The binder covers a mostly helical surface of mitochondrial glutaredoxin-related protein 5 from Acalyptratae flies, where hydrophobic side chains lie among polar and charged ones. It is an 83-residue minibinder that approaches with its first two helices and the loop after them. All structures and effects on binding here are computed, reflecting a model's judgment of the interface rather than any measurement.

Target sequence: MNRICQSLRHPRYQILATTAPQSLLTRFLAADAATGAAVDKATMDKLVRTNKVVVFMKGNPQAPRCGFSNAVVQIMRMHGVQYDAHDVLQNESLRQGVKDYTDWPTIPQVFINGEFVGGCDILLQMHQSGDLIEELKKAGIISELLKAEEAKQQDDKAK

Starting binder: MDFELFNRAVQMILLLYPYLQKAKRKGDKKKVELFTKFQDKLTKYVLKQQDHDDDGPGPPPSPPEKEEFEDIFKFLEKEFKKQ

This is the structural model for those sequences.
């Protein structure tokens, strides 16, 4: 059942997947890893602009490999944010390149609208203050936490 | 072990945001003060672990901190159930 069903679900759209920009970026990053050099500024400039929110982390959103990366994933989930995630444990050139690019010594590192916002500590503080909601709004993202709070505020008025 | 305590602390910090906002809207000064104190304590614990992610193993957790956080977690989970 599973082997046949998988084949029937997506036979035609695999051709469309070959045009995705993501696969080009993956090949580009792999070439830099082969040389052992840190990813350069020009490449980092492109990477941080692939989406409104871009995160460099240890592991991936489904399996974070450190507590701070997991915390960023949880923050993004609470706000309902879609983002590009890059696992620096799979690419040491990228790990060093992002640290050089931001002059920030730790992972995770979060970019909003192409600008470095901070790591776990800064995002946690921004969540607590409500500043993250405002920063996301500047990027054209309405936080799901904001929507939920506005709904609760309406319920509180009715009571 | 420490990883689980860390993750649970982060989760409680995140969940506190809507409850703190509600307490502020209702003018419940006692809840605002208590939730802010818990948030500050949990945040200090989480941020104290920062060097351990990239620079090797950190110090072992303090036993009094672990017990105190369990009390905080139980209290907050009970408060969250009242919703």
């Amino acid at each position: 059942m599973n082997r046949i069903c998988q084949s029937l679900r997506h036979p035609r759209y695999q051709i469309l997947a070959t045009t995705a920009p993501q696969s080009l970026l993956t090949r580009f990053l792999a070439a830099d890893a082969a040389t052992g050099a840190a990813v350069d500024k020009a490449t980092m400039d492109k990477l941080v602009r692939t989406n409104k929110v871009v995160v460099f982390m240890k592991g991936n959103p489904q399996a974070p490999r450190c507590g701070f990366s997991n915390a960023v994933v949880q923050i993004m989930r609470m706000h309902g944010v879609q983002y590009d995630a890059h696992d620096v444990l799979q690419n040491e050139s990228l790990r060093q390149g992002v640290k050089d690019y931001t002059d920030w010594p730790t992972i995770p590192q979060v970019f909003i609208n192409g600008e470095f916002v901070g790591g776990c500590d800064i995002l946690l503080q921004m969540h607590q203050s409500g500043d993250l909601i405002e920063e996301l709004k500047k990027a054209g993202i309405i936080s799901e936490l904001l929507k939920a709070e506005e709904a609760k505020q309406q319920d509180d008025k009715a009571k | 072990m420490d990883f689980e305590l860390f993750n649970r602390a982060v989760q409680m910090i995140l969940l506190l945001y809507p409850y703190l906002q509600k307490a502020k809207r209702k003018g419940d000064k006692k809840k605002v003060e208590l939730f802010t104190k818990f948030q500050d304590k949990l945040t200090k614990y989480v941020l104290k672990q920062q060097d351990h992610d990239d620079d090797g193993p950190g110090p072992p957790p303090s036993p009094p901190e672990k017990e105190e956080f369990e009390d905080i977690f139980k209290f907050l989970e009970k408060e969250f159930k009242k919703q």

Each candidate makes substitutions in the current lead, initially the starting binder, and is compared with it.

## Candidate 1

The binder's Asn7 hydrogen-bonds to target Asn70, and Arg25 forms salt bridges with target Glu149 and Asp156. Leu15 and Gln49 make only glancing contact. Do Asn7Phe, Leu15Tyr, Arg25Phe and Gln49Leu damage the interface?

Yes, predicted binding suffers badly, so the lead stays. Phe7 packs against target Asn70, Tyr15 against Met78 and Phe25 against Gln153 and Lys157. The rings probably cannot repay the lost polar bonds.

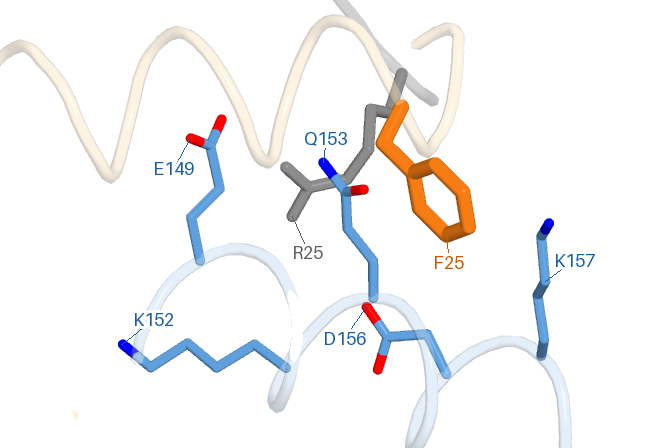
Arg25Phe near target Glu149, Gln153, Asp156 and Lys157, with the old side chain gray, the new one orange and target residues blue. Each close-up shows one of several predicted models, with close polar atoms joined by dashes; the description keeps to bonds found in a majority of the models.

## Candidate 2

The binder's Phe3 grazes target Gly67, and Phe6 covers Gly67 and Phe68. Tyr17 rests on target His127, Gln128, Ile133 and Leu145, while Thr43 hydrogen-bonds to Gln128. What is the impact of Phe3Tyr, Phe6Ile, Tyr17Arg and Thr43Ser?

Strongly negative, the model predicts. Arg17 pairs with target Glu149 and Ser43 keeps the hydrogen bond, but Ile6 loses Phe68 and Leu14 loses its backbone bond to His127. These losses may outweigh the gains.

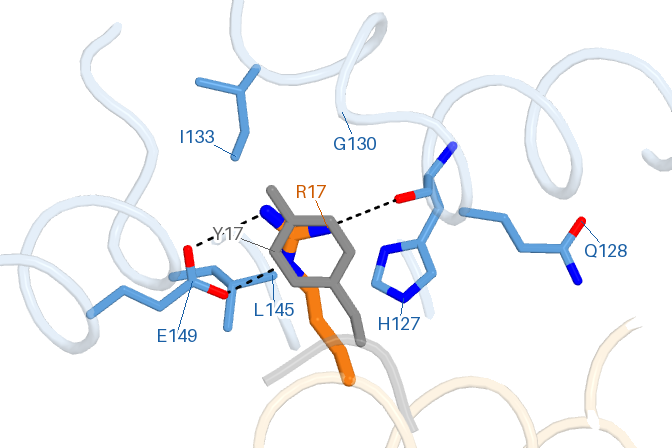
Tyr17Arg near target His127, Gln128, Ile133, Leu145 and Glu149.

## Candidate 3

Besides the contacts of Phe6 and Thr43, the binder's loop residue Asp53 brushes target Lys58 and Ile107. Would Phe6Val, Thr43Leu and Asp53Leu make the binder better?

Probably not; it looks far worse. Val6 loses target Gly67, Leu43 trades the Gln128 hydrogen bond for packing on Leu124 and Gln125, and Leu53 meets Pro105. Ile13 and Tyr17 also leave target Gln128, suggesting a loosened grip there.

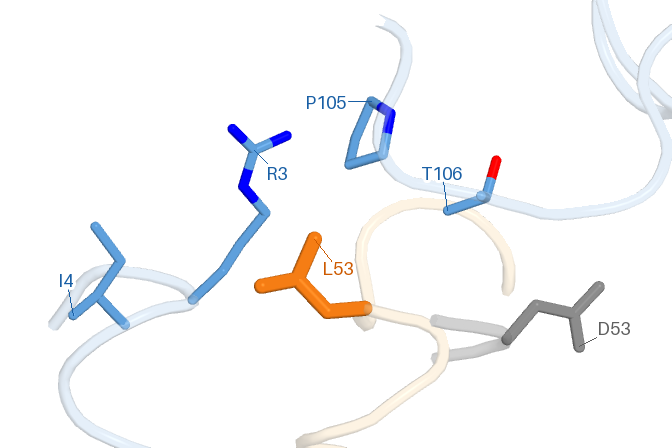
Asp53Leu near target Pro105 and Thr106, with the old binder laid onto the new pose.

## Candidate 4

The binder's Asn7 bonds to target Asn70, Leu15 skims Met78, and Val46 and Gln49 in helix 2 skim Phe68. Do Asn7Tyr, Leu15Val, Val46Tyr and Gln49Tyr harm the interface?

Yes, predicted binding falls sharply. The model cannot place this binder reliably, so crowding by the new tyrosines is only a guess.

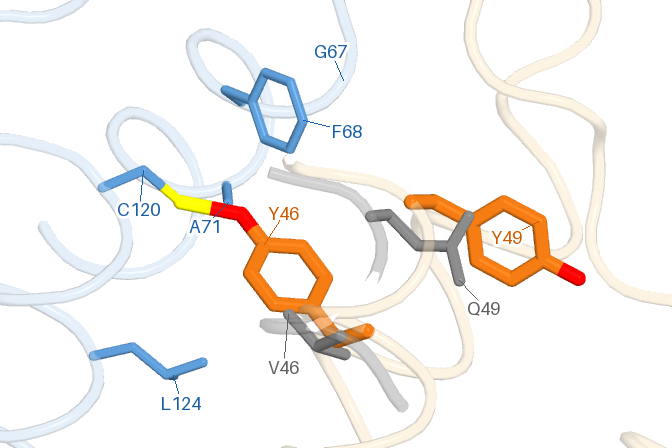
Val46Tyr and Gln49Tyr with target Phe68, Ala71 and Leu124.

## Candidate 5

The binder's Val46 lightly touches target Phe68 and Leu124, and Gln50 in the loop lies against Phe68. How do Val46Ala and Gln50Asn affect binding?

Very negatively, most likely. Ala46 has no lasting contact, and Asn50 hardly reaches target Phe68. Shortening both side chains probably leaves this hydrophobic patch poorly covered.

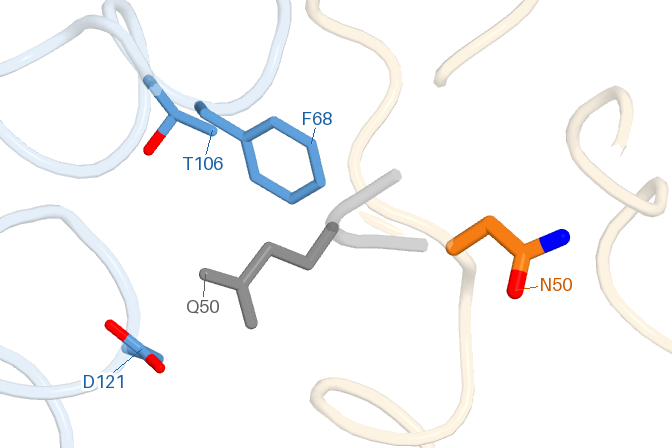
Gln50Asn near target Phe68, Thr106 and Asp121.

## Candidate 6

The binder's Gln39 packs against target Gln128, Leu47 against Asp121 and Gln50 against Phe68, while Asp51 has no stable partner. Would Gln39Glu, Leu47Met, Gln50Ile and Asp51Pro improve the design?

Probably, yes, and this becomes the current lead. Glu39 hydrogen-bonds to target Gln128, Met47 extends to Leu124 and Gln125, and Ile50 and Pro51 both meet Phe68. Fuller nonpolar cover and the added bond plausibly help, though no substitution can be credited alone.

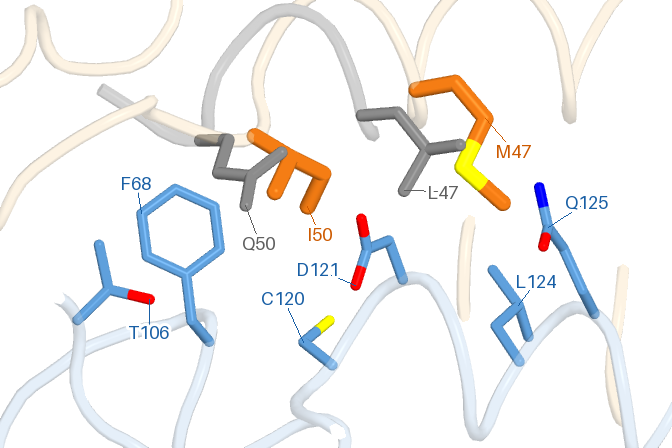
Leu47Met and Gln50Ile with target Phe68, Asp121, Leu124 and Gln125.

## Candidate 7

The binder's Ile13 sits on target Leu124 and Gln128, Tyr17 spans His127 to Leu145, Arg25 pairs with Glu149 and Asp156, and Thr43 bonds to Gln128. Do Ile13Leu, Tyr17Thr, Arg25Asp and Thr43Tyr weaken the interface?

Yes, binding is expected to suffer greatly. Thr17 reaches only target His127, and Gln128 loses its hydrogen bonds from positions 39 and 43. Asp25 sits close to target Glu149, so repulsion probably adds to the damage.

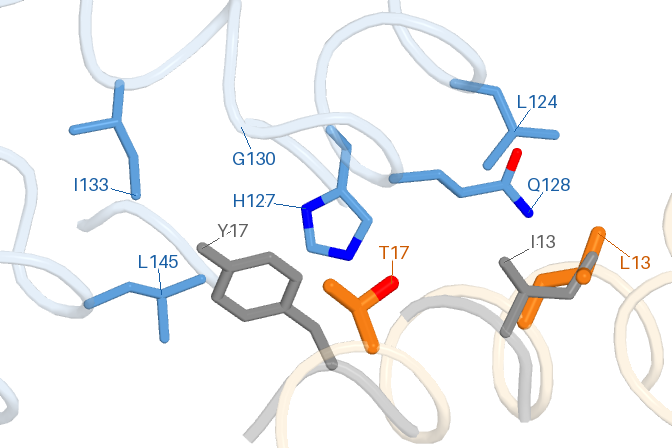
Tyr17Thr and Ile13Leu with target Leu124, His127, Gln128 and Leu145.

## Candidate 8

The binder's Phe3 lies on target Gly67 and Phe68, Leu15 grazes Met78, Pro18 rests on Met78 and Leu145, and Glu39 bonds to Gln128. What effect do Phe3Trp, Leu15Phe, Pro18Val and Glu39Pro have?

Most likely a large negative one. Phe15 packs against target Met78, but Val18 makes only faint contact, and neither Pro39 nor Thr43 bonds to Gln128. Proline lacks a backbone NH and may distort helix 2.

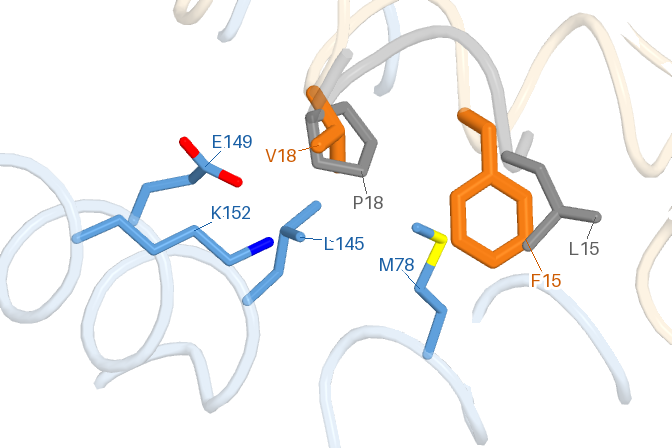
Pro18Val and Leu15Phe near target Met78, Leu145 and Glu149.

## Candidate 9

The binder's Phe3 contacts target Gly67 and Phe68, whereas Phe69 in helix 3 has no regular target contact. Would Phe3Glu and Phe69Leu make a better binder?

Probably, yes, and both are carried forward. Glu3 only brushes target Gly67 in this model, and Leu69 stays off the interface. The contacts do not explain the gain, but a ring at position 3 appears dispensable.

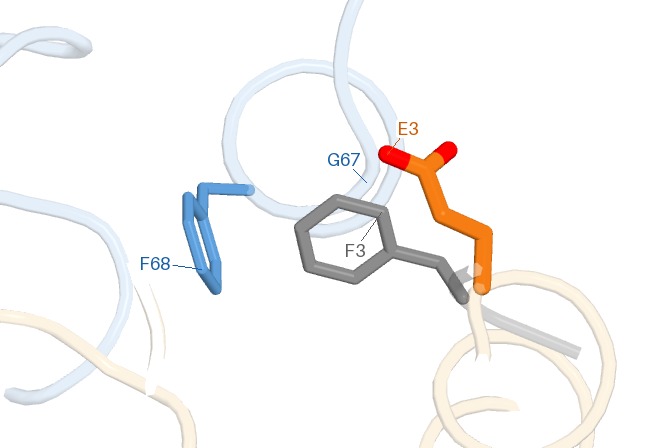
Phe3Glu beside target Gly67 and Phe68.

## Candidate 10

The binder's Asn7 now just skims target Gly67 and Asn70, and Gln21 skims Glu149. Glu39 bonds to target Gln128, while Ile50 nestles against Phe68, Cys120 and Asp121. Do Asn7Glu, Gln21Glu, Glu39Arg and Ile50Tyr damage the interface?

Yes, predicted binding drops steeply, and no dependable pose emerges. Glu21 might repel target Glu149, or Tyr50 might be too bulky.

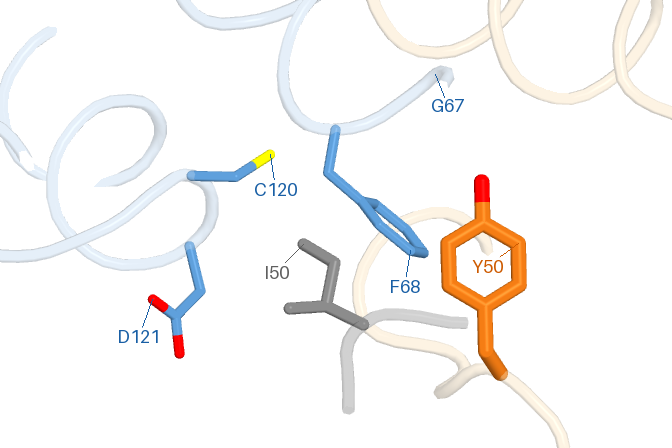
Ile50Tyr near target Phe68, Cys120 and Asp121, with the variant laid onto the earlier design's pose.

## Candidate 11

The binder's Asn7 is only lightly engaged with target Gly67 and Asn70. Asp55 in the loop and Glu67 in helix 3 lack steady target partners. What is the impact of Asn7Leu, Asp55Gly and Glu67Lys?

Positive, most likely, making this the current lead. Leu7 packs against target Gly67 and Asn70, while the other two remain unengaged. A snug, helix-friendly leucine is a plausible cause, though it was not tested alone.

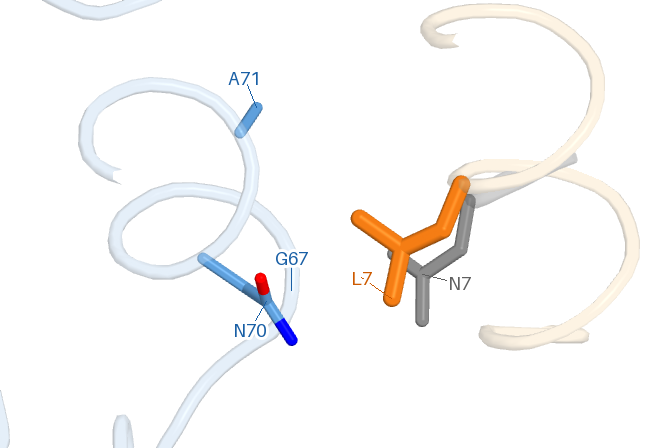
Asn7Leu against target Gly67, Asn70 and Ala71.

## Candidate 12

The binder's Arg8 in helix 1 and Lys30 and Thr36 in helix 2 make no consistent target contact. Would Arg8Gln, Lys30Glu and Thr36Lys improve binding?

Probably not; it looks unchanged, and the lead stays. The replacements also stay clear of the target, which presumably explains why their charges matter little.

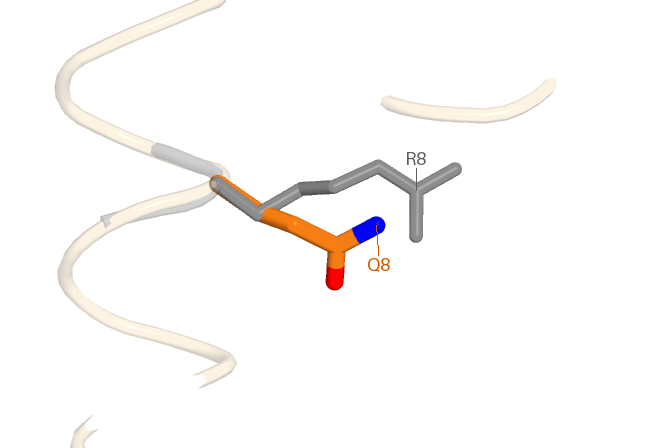
Arg8Gln, with no target residue close enough to draw.

## Candidate 13

The binder's Ile13 covers target Leu124 and Gln128, Tyr17 reaches from His127 to Ile133 and Leu145, and Val46 grazes Leu124. Do Ile13Ser, Tyr17Gln and Val46Leu hurt the interface?

Yes, modelled binding is far worse. Ser13 bonds to target Gln128 but abandons Leu124, and Gln17 loses Ile133 and Leu145. Leu46 packs against target Leu124, apparently too little to replace the lost hydrophobic contact.

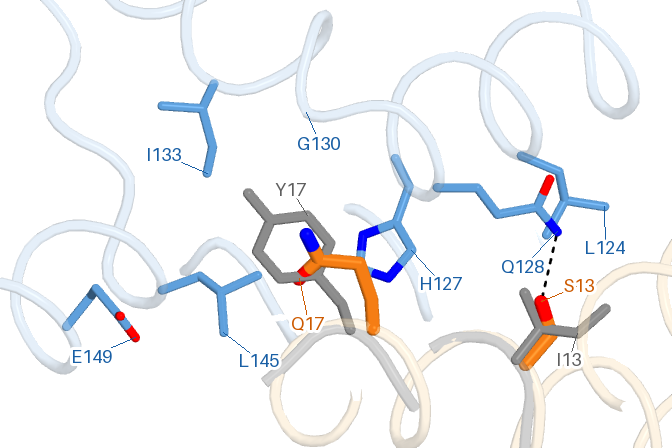
Tyr17Gln and Ile13Ser near target Leu124, Gln128, Ile133 and Leu145.

## Candidate 14

The binder's Lys29 in helix 2 has no settled target contact, and Pro57 in the loop leans on target Phe68. How do Lys29Asp and Pro57Glu affect binding?

Negligibly, most likely, so neither is kept. Glu57 still touches target Phe68, and Asp54 gains salt bridges with Lys58 and Arg95, while Ile50 loses Cys120. The loop seems to exchange contacts without net benefit.

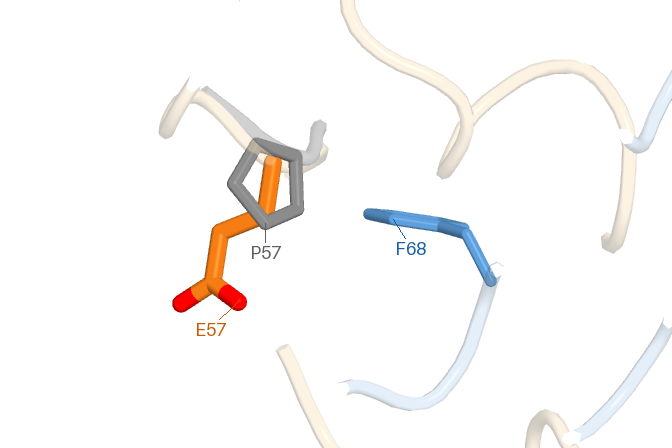
Pro57Glu beside target Phe68.

## Candidate 15

The binder's Leu14 sits among target Gln74, Ile75, Met78 and His127, Tyr17 spans His127 to Leu145, and Asp53 grazes Pro105 and Thr106. Would Leu14Ile, Tyr17Arg and Asp53Thr make the binder better?

Probably not; it looks about the same, and the lead stands. Ile14 preserves leucine's contacts. Arg17 bonds to the target's Gln128 backbone and takes over Glu149 from Arg25, perhaps offsetting the lost ring. Tyr17Arg alone is therefore unlikely to explain candidate 2.

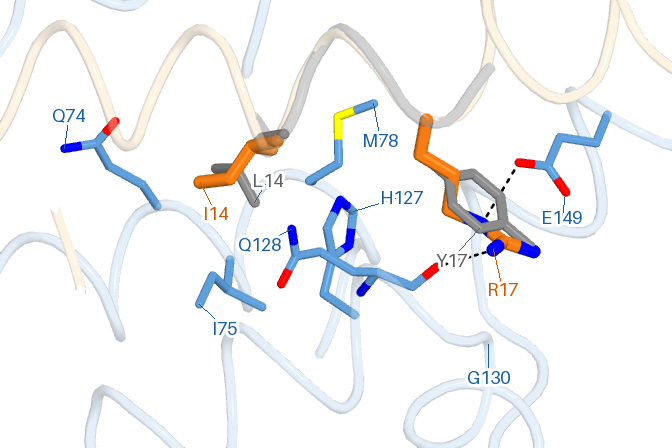
Leu14Ile and Tyr17Arg with target Ile75, Met78, His127, Gln128 and Glu149.

## Candidate 16

In the current lead, Glu3 hydrogen-bonds to the backbone of target Gly67, Phe6 and Pro57 touch Phe68, and Pro18 lightly meets Met78 and Leu145. Do Glu3Arg, Phe6Met, Pro18Lys and Pro57Lys damage the interface?

Yes, predicted binding suffers heavily. Arg3 loses the bond and approaches target Arg65, Lys57 leaves Phe68, and Met6 keeps phenylalanine's partners. Added positive charge near target Arg65 and Lys152 may contribute.

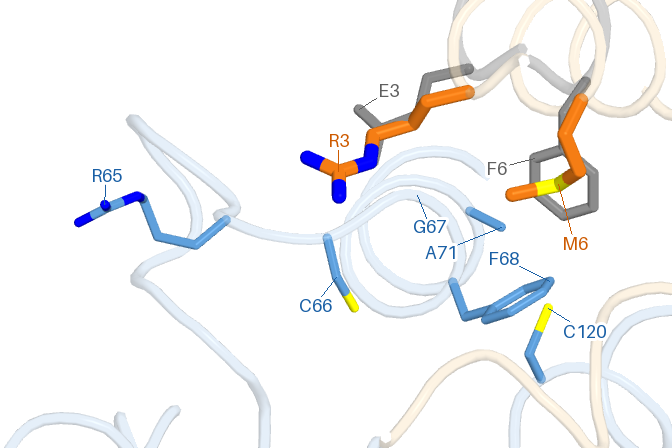
Phe6Met and Glu3Arg near target Arg65, Gly67 and Phe68.

## Candidate 17

The binder's Leu14 fills the space between target Gln74, Ile75, Met78 and His127, while Asp53 skims Pro105 and Thr106. What is the impact of Leu14His and Asp53Leu?

Strongly negative, most likely, with no trustworthy pose. Polar histidine may suit this largely hydrophobic site poorly, but Asp53Leu also appeared in the much poorer candidate 3 and could share the blame.

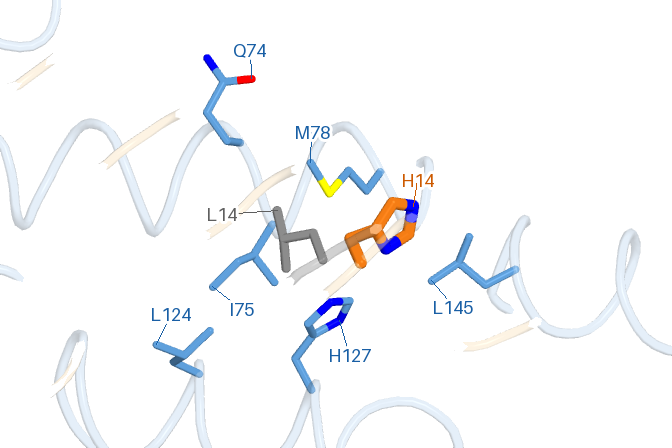
Leu14His with target Gln74, Ile75, Met78 and His127.

## What this target wants

The best design is candidate 11, which also carries the substitutions of candidates 6 and 9. Its interface is confidently modelled, and its predicted binding is far better than the starting binder's.

Final sequence: MDEELFLRAVQMILLLYPYLQKAKRKGDKKKVELFTKFEDKLTKYVMKQIPHDDGGPGPPPSPPEKKELEDIFKFLEKEFKKQ

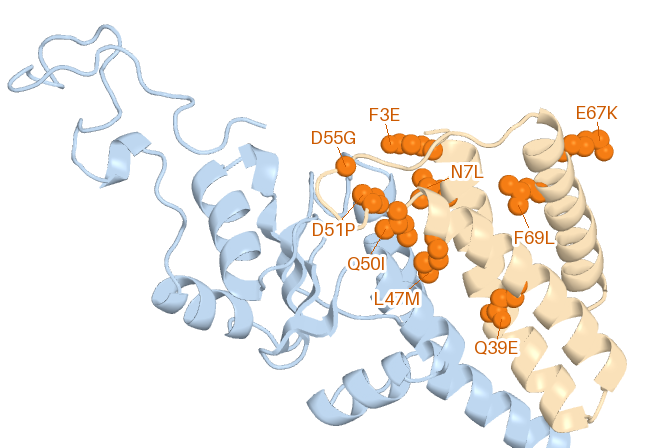
The final complex, with the target pale blue, the binder pale orange and side chains that differ from the start as orange spheres.

The predictions favor a nonpolar face on binder helix 1: Phe6 and Leu7 by target Gly67, Val10 on Ala71, Ile13 on Leu124, and leucine or isoleucine at 14 against Ile75 and Met78. Position 17 appears to need reach, from tyrosine or arginine. Further along the binder, they favor Met47 by target Asp121 and Gln125, with Ile50 and Pro51 covering Phe68.

The favored polar contacts are hydrogen bonds from binder Glu39 and Thr43 to target Gln128, and Arg25 facing the acidic Glu149 and Asp156.

Because substitutions came in groups, the cautions are tentative. The predictions argue against shrinking binder positions 6, 13, 46 and 50, placing acids near target Glu149, giving up the Gln128 hydrogen bonds, or adding rings at binder positions 7, 14 and 50.